Biochemist: The target is a bacterial RelE family toxin: MLFVETSLFTNLLSGYLSDDEYREFQTFIAENLDAGDVIRGSGGIRKIRWAAKGKGKRGGVRIIYYWQRVDSHIYLITLYAKNEMEDLSPAEIAALKRMVEAWNR

The starting nanobody is: QWQLVESGGGLVQAGGSLRLSCTASGFISNIGTVGWYRQTAGNEREWVAFILRGGATFYADSVKGRFTISRDNAKNTVYLQMNSLKPEDTAVYYCAAEPEDSFDDQHWGQGTPVTVSS

Predicted starting complex, target first:
Amino acid sequence: MLFVETSLFTNLLSGYLSDDEYREFQTFIAENLDAGDVIRGSGGIRKIRWAAKGKGKRGGVRIIYYWQRVDSHIYLITLYAKNEMEDLSPAEIAALKRMVEAWNR
Amino acid sequence: QWQLVESGGGLVQAGGSLRLSCTASGFISNIGTVGWYRQTAGNEREWVAFILRGGATFYADSVKGRFTISRDNAKNTVYLQMNSLKPEDTAVYYCAAEPEDSFDDQHWGQGTPVTVSS
């Protein structure tokens, strides 16, 4: 199992999760690859809510990820607090889907 | 009606740099989510990078660390700064805007050729 972070995810991560919270998430998702809800029209990108105990729990953190089954990679795309960001727009979903398609080629 | 126009392509030596521009002209208030793509002869267009309306950026592995996508909303323009160019970067580069209505297709520019000589 390999975790692959986008540059965006890496840059945001410490503002939302402590190292321990992130390791706990990684352990959970490695055992529950399909736990996140598939975003409609995304080509398999998933959204999961995760508790951010060290940052307060104002609706938790949403983590956007993609499980690449062929190589057993988990791509960590972005994260945000629920109260900070609306759901992804159709244009954003389409762009992310094209990125996923490129990863699978 | 509006259109995307790419510019900035040309001939450059390996190791050189080019800056591509993608400018929206016509009746449009915001260029939105924009991606750069490239195509070599006989192949499908390959995704290179995209930038979301809010400024978040994503890159293909083949260009990470060498290319930077950015936007200037005041000019309705998206840029692709291409550094440390390699012969394999030779292609026609296209920008495309993602539609806000899921029924519409991508809105494409006409392309700007880039040649990287060894």

Structural biologist: All structures here, and the outcomes judged from their interfaces, are computed rather than measured.

Biochemist: Numbering each chain sequentially, what does E to D at position 98 in the binder's CDR3 do?

Structural biologist: It ranks far worse. Glutamate lies against the target's A91, A94 and A95 and forms a salt bridge with its R98. Aspartate, one carbon shorter, may not reach, and no reliable pose emerges.

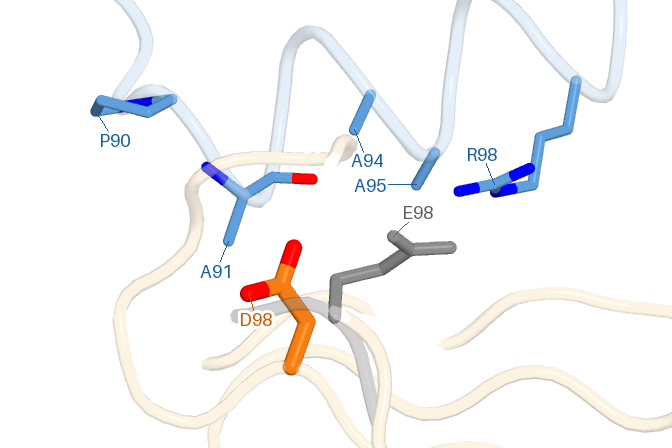
E to D at position 98, old side chain gray and new orange, with target residues including A91, A95 and R98 in blue. These views use one predicted model apiece and draw its polar contacts as dashes; some don't hold up in repeat predictions, and the text doesn't count them.

Biochemist: And L to S at position 52, in CDR2?

Structural biologist: The calculation strongly disfavors it. Leucine rests against target E92. Serine offers much less nonpolar surface, perhaps why this mutant cannot be placed confidently.

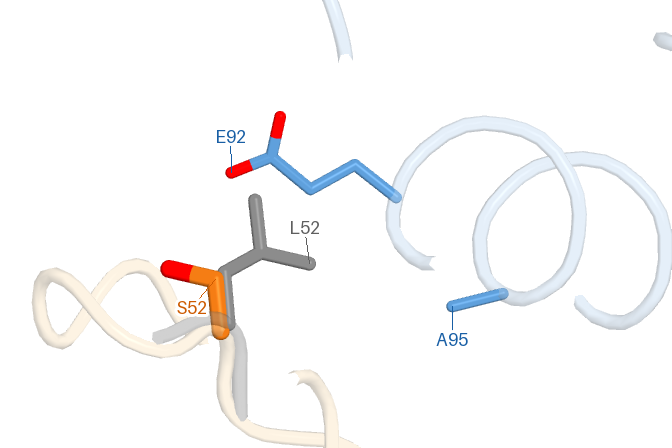
L to S at position 52, with target E92 and A95.

Biochemist: What about L to R at position 52?

Structural biologist: That ranks worse. The binder sits differently, with arginine leaving target E92 for a salt bridge to E86 and hydrogen bonds to Y16 and the L79 backbone. These polar contacts apparently cannot replace the original fit.

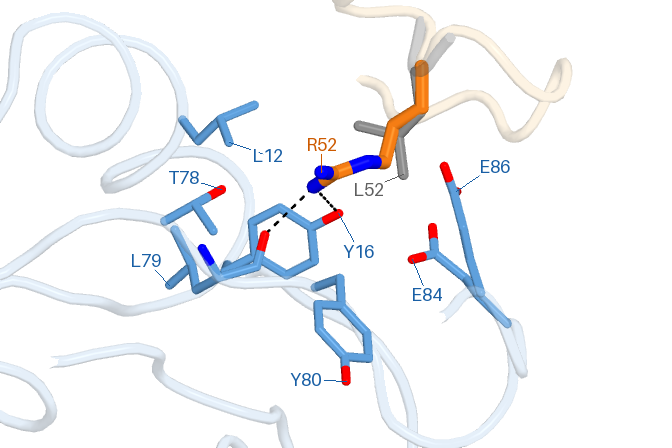
L to R at position 52, with target Y16, L79 and E86.

Biochemist: How does F to D at position 58, also in CDR2, fare?

Structural biologist: Far worse. The ring covers target T6, L8, I77, L96 and M99, whereas aspartate yields no dependable pose. Burying a charge in that largely hydrophobic patch is probably costly.

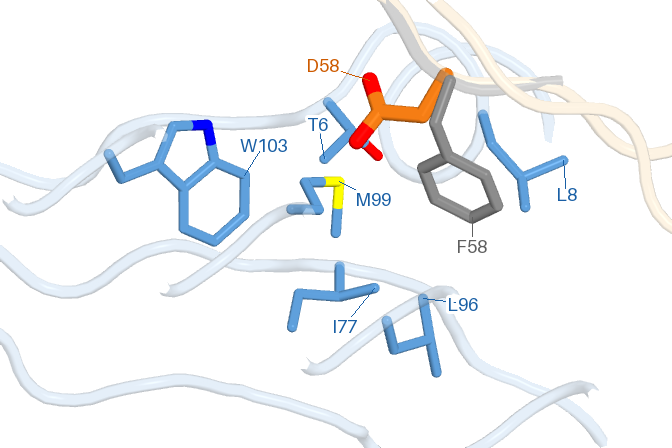
F to D at position 58, with target L8, I77, L96 and M99.

Biochemist: And P to M at position 99, in CDR3?

Structural biologist: It ranks better and becomes the baseline. Both residues only graze target A91, but binder F103 gains packing against target G41, P90 and I93. Removing proline's backbone constraint may let the loop settle.

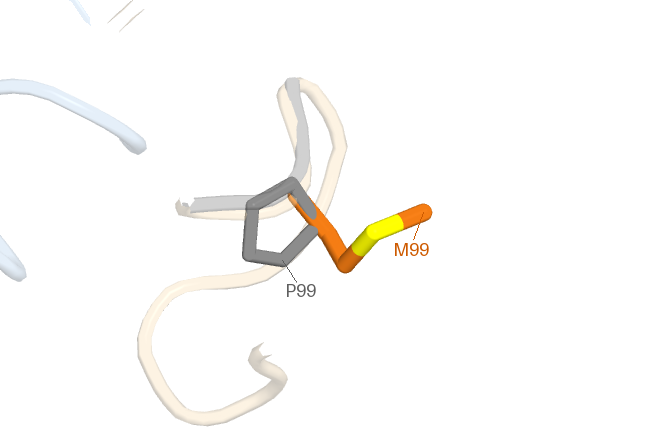
P to M at position 99.

Biochemist: What happens with T to F at position 57, in CDR2?

Structural biologist: It is heavily disfavored. Threonine brushes target L8, while phenylalanine finds no consistent partner. The pose shifts and binder D104 loses its salt bridge to target K97, suggesting the ring is hard to accommodate.

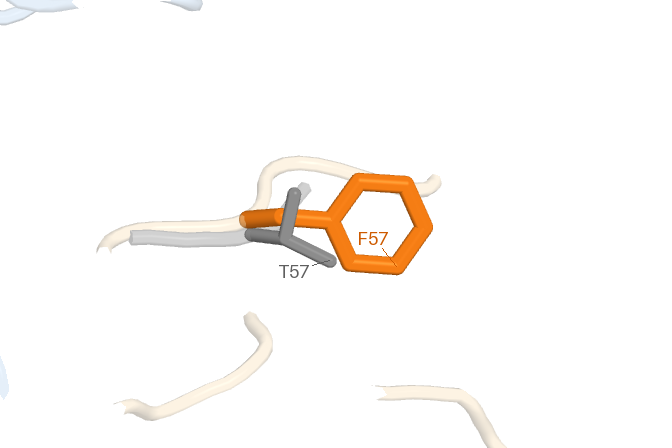
T to F at position 57.

Biochemist: And L to F at position 52?

Structural biologist: The calculation favors it, so it joins the baseline. Phenylalanine keeps the contact with target E92 and adds L96, plausibly extending the hydrophobic cover of that helix. Binder E44 gains a salt bridge to target R105, while binder F103 leaves target G41.

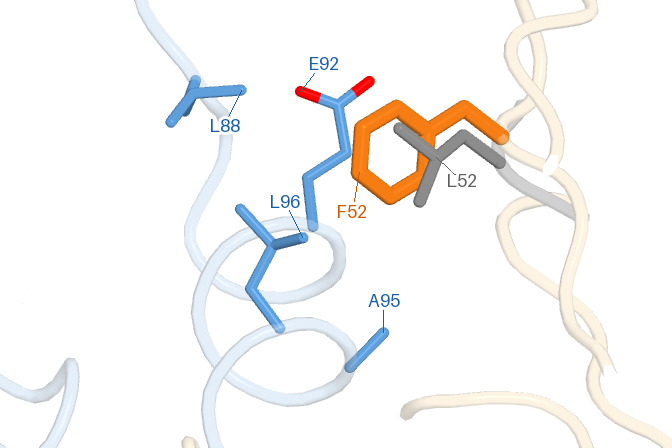
L to F at position 52, with target E92 and L96.

Biochemist: What about T to N at position 57?

Structural biologist: It ranks about the same, so threonine stays. Both small polar residues just skim target L8.

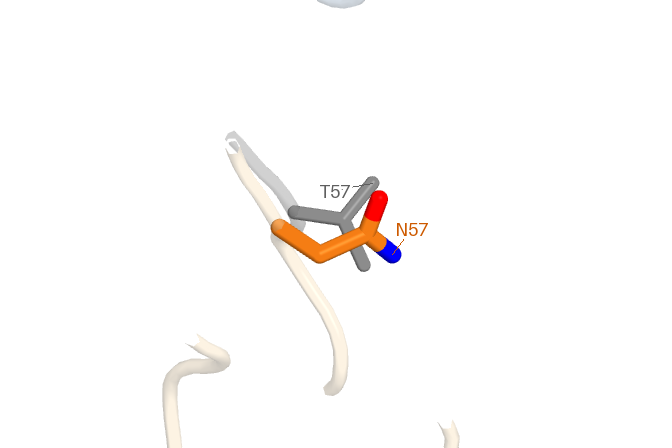
T to N at position 57.

Biochemist: Suppose CDR3 takes E to N at position 98 and Q to D at position 106?

Structural biologist: The pair ranks worse. Binder N98 loses glutamate's packing and its salt bridge to target R98, merely brushing A91. Binder D106 bridges to that arginine, where glutamine simply lay against it. Binder A56 and E100 gain contacts with target L8 and S89 respectively, but binder E44 loses its bridge. Relocating the charge seems insufficient, though the two effects cannot be separated.

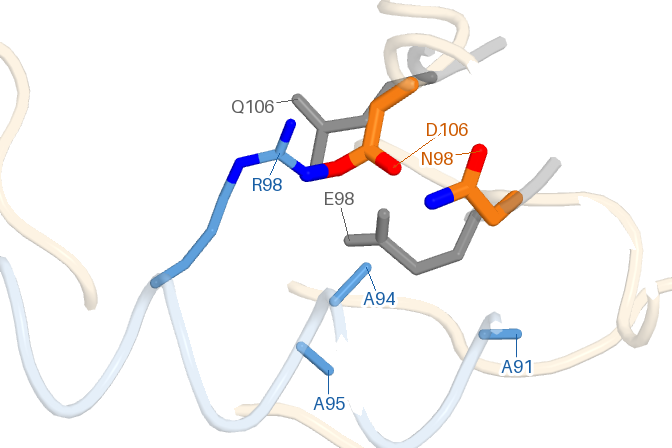
E to N at position 98 and Q to D at position 106, with target A91, A95 and R98.

Biochemist: And M to I at position 99?

Structural biologist: The ranking hardly moves, and methionine is kept. Either residue scarcely reaches target A91, although binder F103 regains target G41.

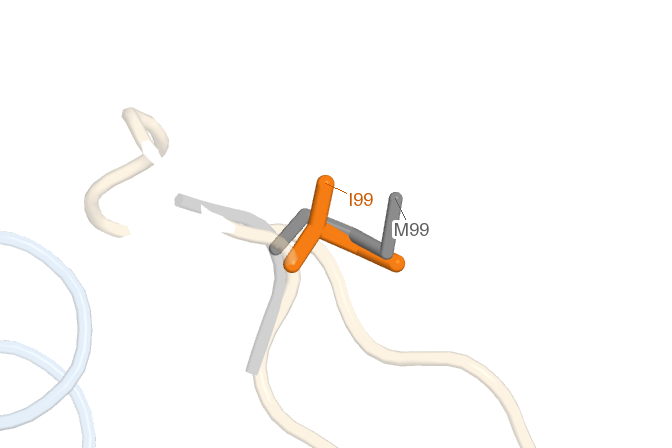
M to I at position 99.

Biochemist: Next door, E to I at position 100?

Structural biologist: Roughly a tie, leaving the baseline unchanged. Glutamate lightly touches target S89, P90 and A91; isoleucine leans on S89 and forms a backbone hydrogen bond with A91. Binder T33, S102 and F103 also gain contacts, but binder E98 loses packing against target A95 and R98, possibly cancelling the gains.

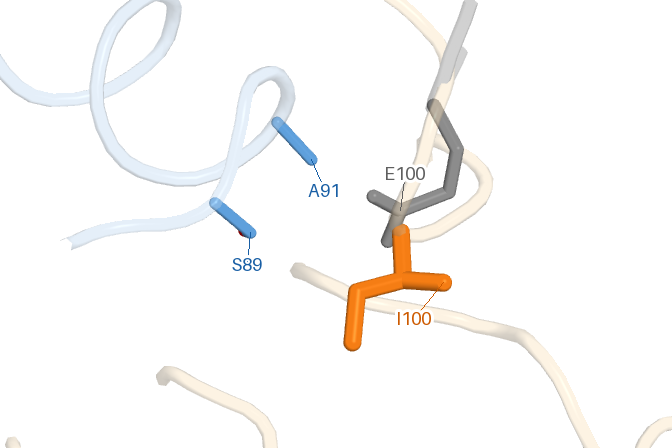
E to I at position 100, with target S89 and A91.

Biochemist: How about F to L at position 50, in CDR2, with E to R at position 100?

Structural biologist: This mutant ranks far worse. It has no trustworthy pose. Losing the ring over target A95, L96 and M99 could be responsible, as could reversing the charge beside target S89.

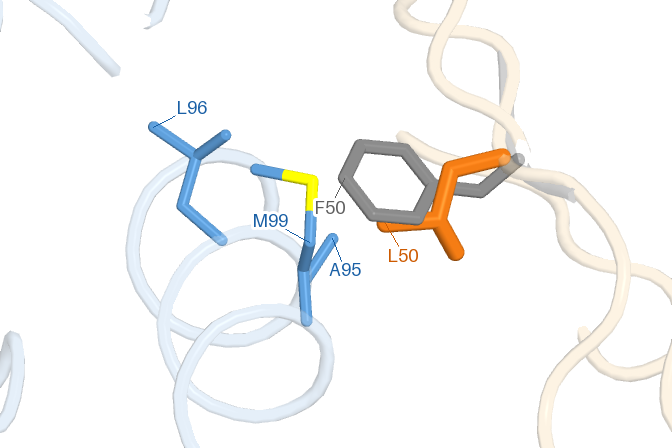
F to L at position 50, with target A95, L96 and M99.

Biochemist: And F to W at position 58 with M to N at position 99?

Structural biologist: Strongly disfavored. The pose shifts and neither new residue holds a contact, giving up position 58's hydrophobic patch and position 99's light touch on target A91. Tryptophan may be too bulky, but neither substitution is isolated.

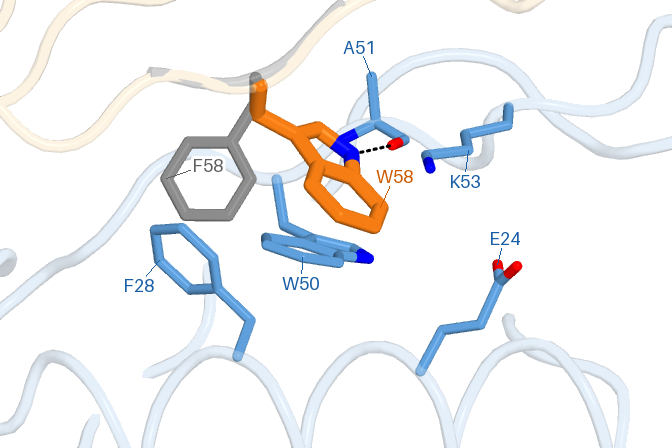
F to W at position 58, with target E24, F28 and W50.

Biochemist: What of F to V at position 50 with F to N at position 58?

Structural biologist: Together they rank far below the baseline. In a different pose, valine has no stable contact and asparagine only grazes target E24 and W50. Removing both rings from target L96 and M99 probably dismantles the hydrophobic anchor.

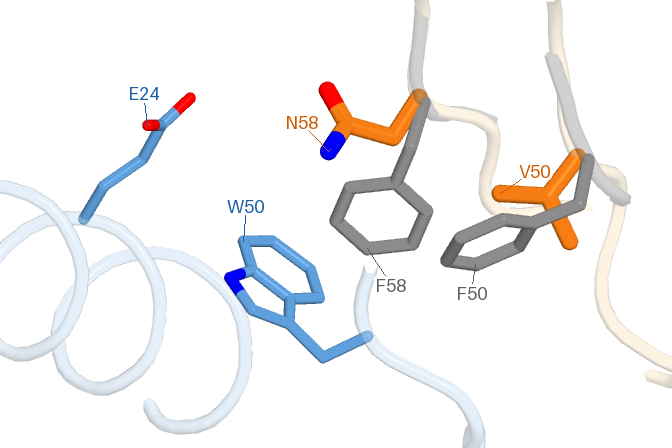
F to V at position 50 and F to N at position 58, with target E24 and W50.

Biochemist: And T to A at position 57 with S to E at position 102, in CDR3?

Structural biologist: This ranks better, and both enter the baseline. Their own contacts don't explain it: position 57 still brushes target L8, and 102 still lacks a steady partner. The effect may be indirect, since binder E100 now hydrogen-bonds to target S89 and the A91 backbone and rests against A91. Neither substitution can be credited alone.

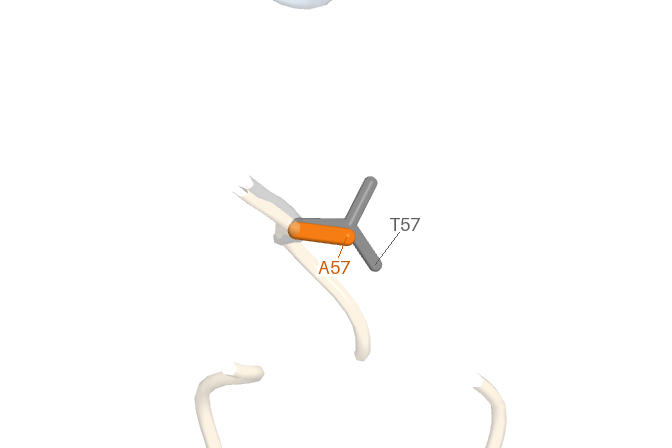
T to A at position 57.

Biochemist: What does Q to Y at position 106 do?

Structural biologist: It ranks far worse. Glutamine lies against target R98, whereas tyrosine meets target R49 in a different pose. The rigid ring may not fit the original site.

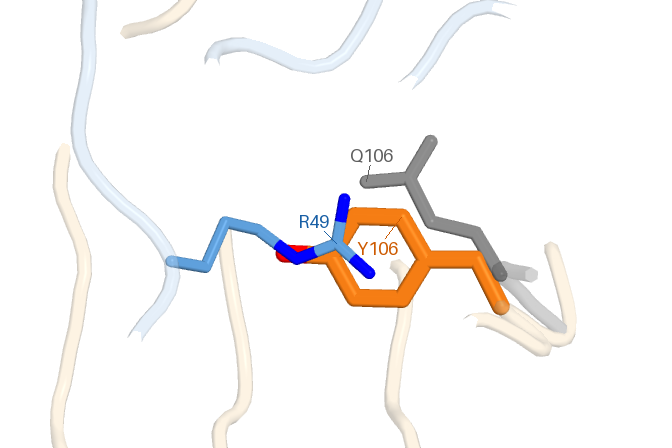
Q to Y at position 106, with target R49.

Biochemist: Which design ranks best overall?

Structural biologist: The one carrying L to F at position 52, T to A at position 57, P to M at position 99 and S to E at position 102. It ranks far better than the start, with a confidently predicted interface: QWQLVESGGGLVQAGGSLRLSCTASGFISNIGTVGWYRQTAGNEREWVAFIFRGGAAFYADSVKGRFTISRDNAKNTVYLQMNSLKPEDTAVYYCAAEMEDEFDDQHWGQGTPVTVSS

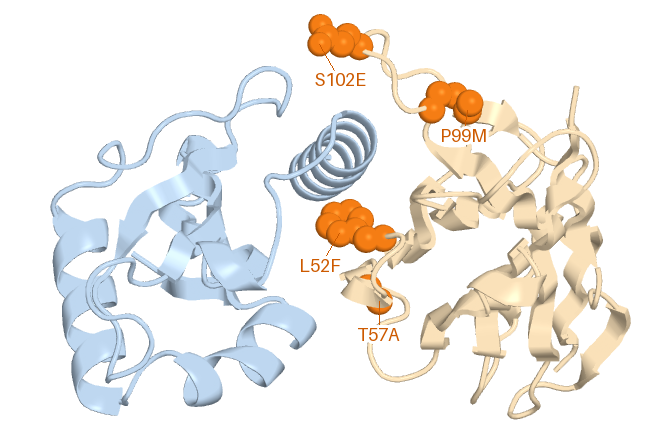
The final complex, with the target pale blue, the binder pale orange and the substituted side chains as orange spheres.

Biochemist: So what does this target want from a binder?

Structural biologist: The predictions favor phenylalanines at binder positions 50, 52 and 58, which with framework W47 cover the patch around target L96 and M99. They also favor acidic CDR3 residues along the same helix: E98 pairs with target R98, and D104 with target K97. Binder Q106 rests against that arginine, while E100 hydrogen-bonds near the helix's start, though isoleucine is tolerated there in an earlier baseline. Binder position 57 does best small, and 99 with methionine or isoleucine rather than proline.

The calculation disfavors serine or arginine at 52, aspartate at 58, a shorter side chain at 98, aromatic rings at 57 or 106, and the double substitutions that replace F50 or F58.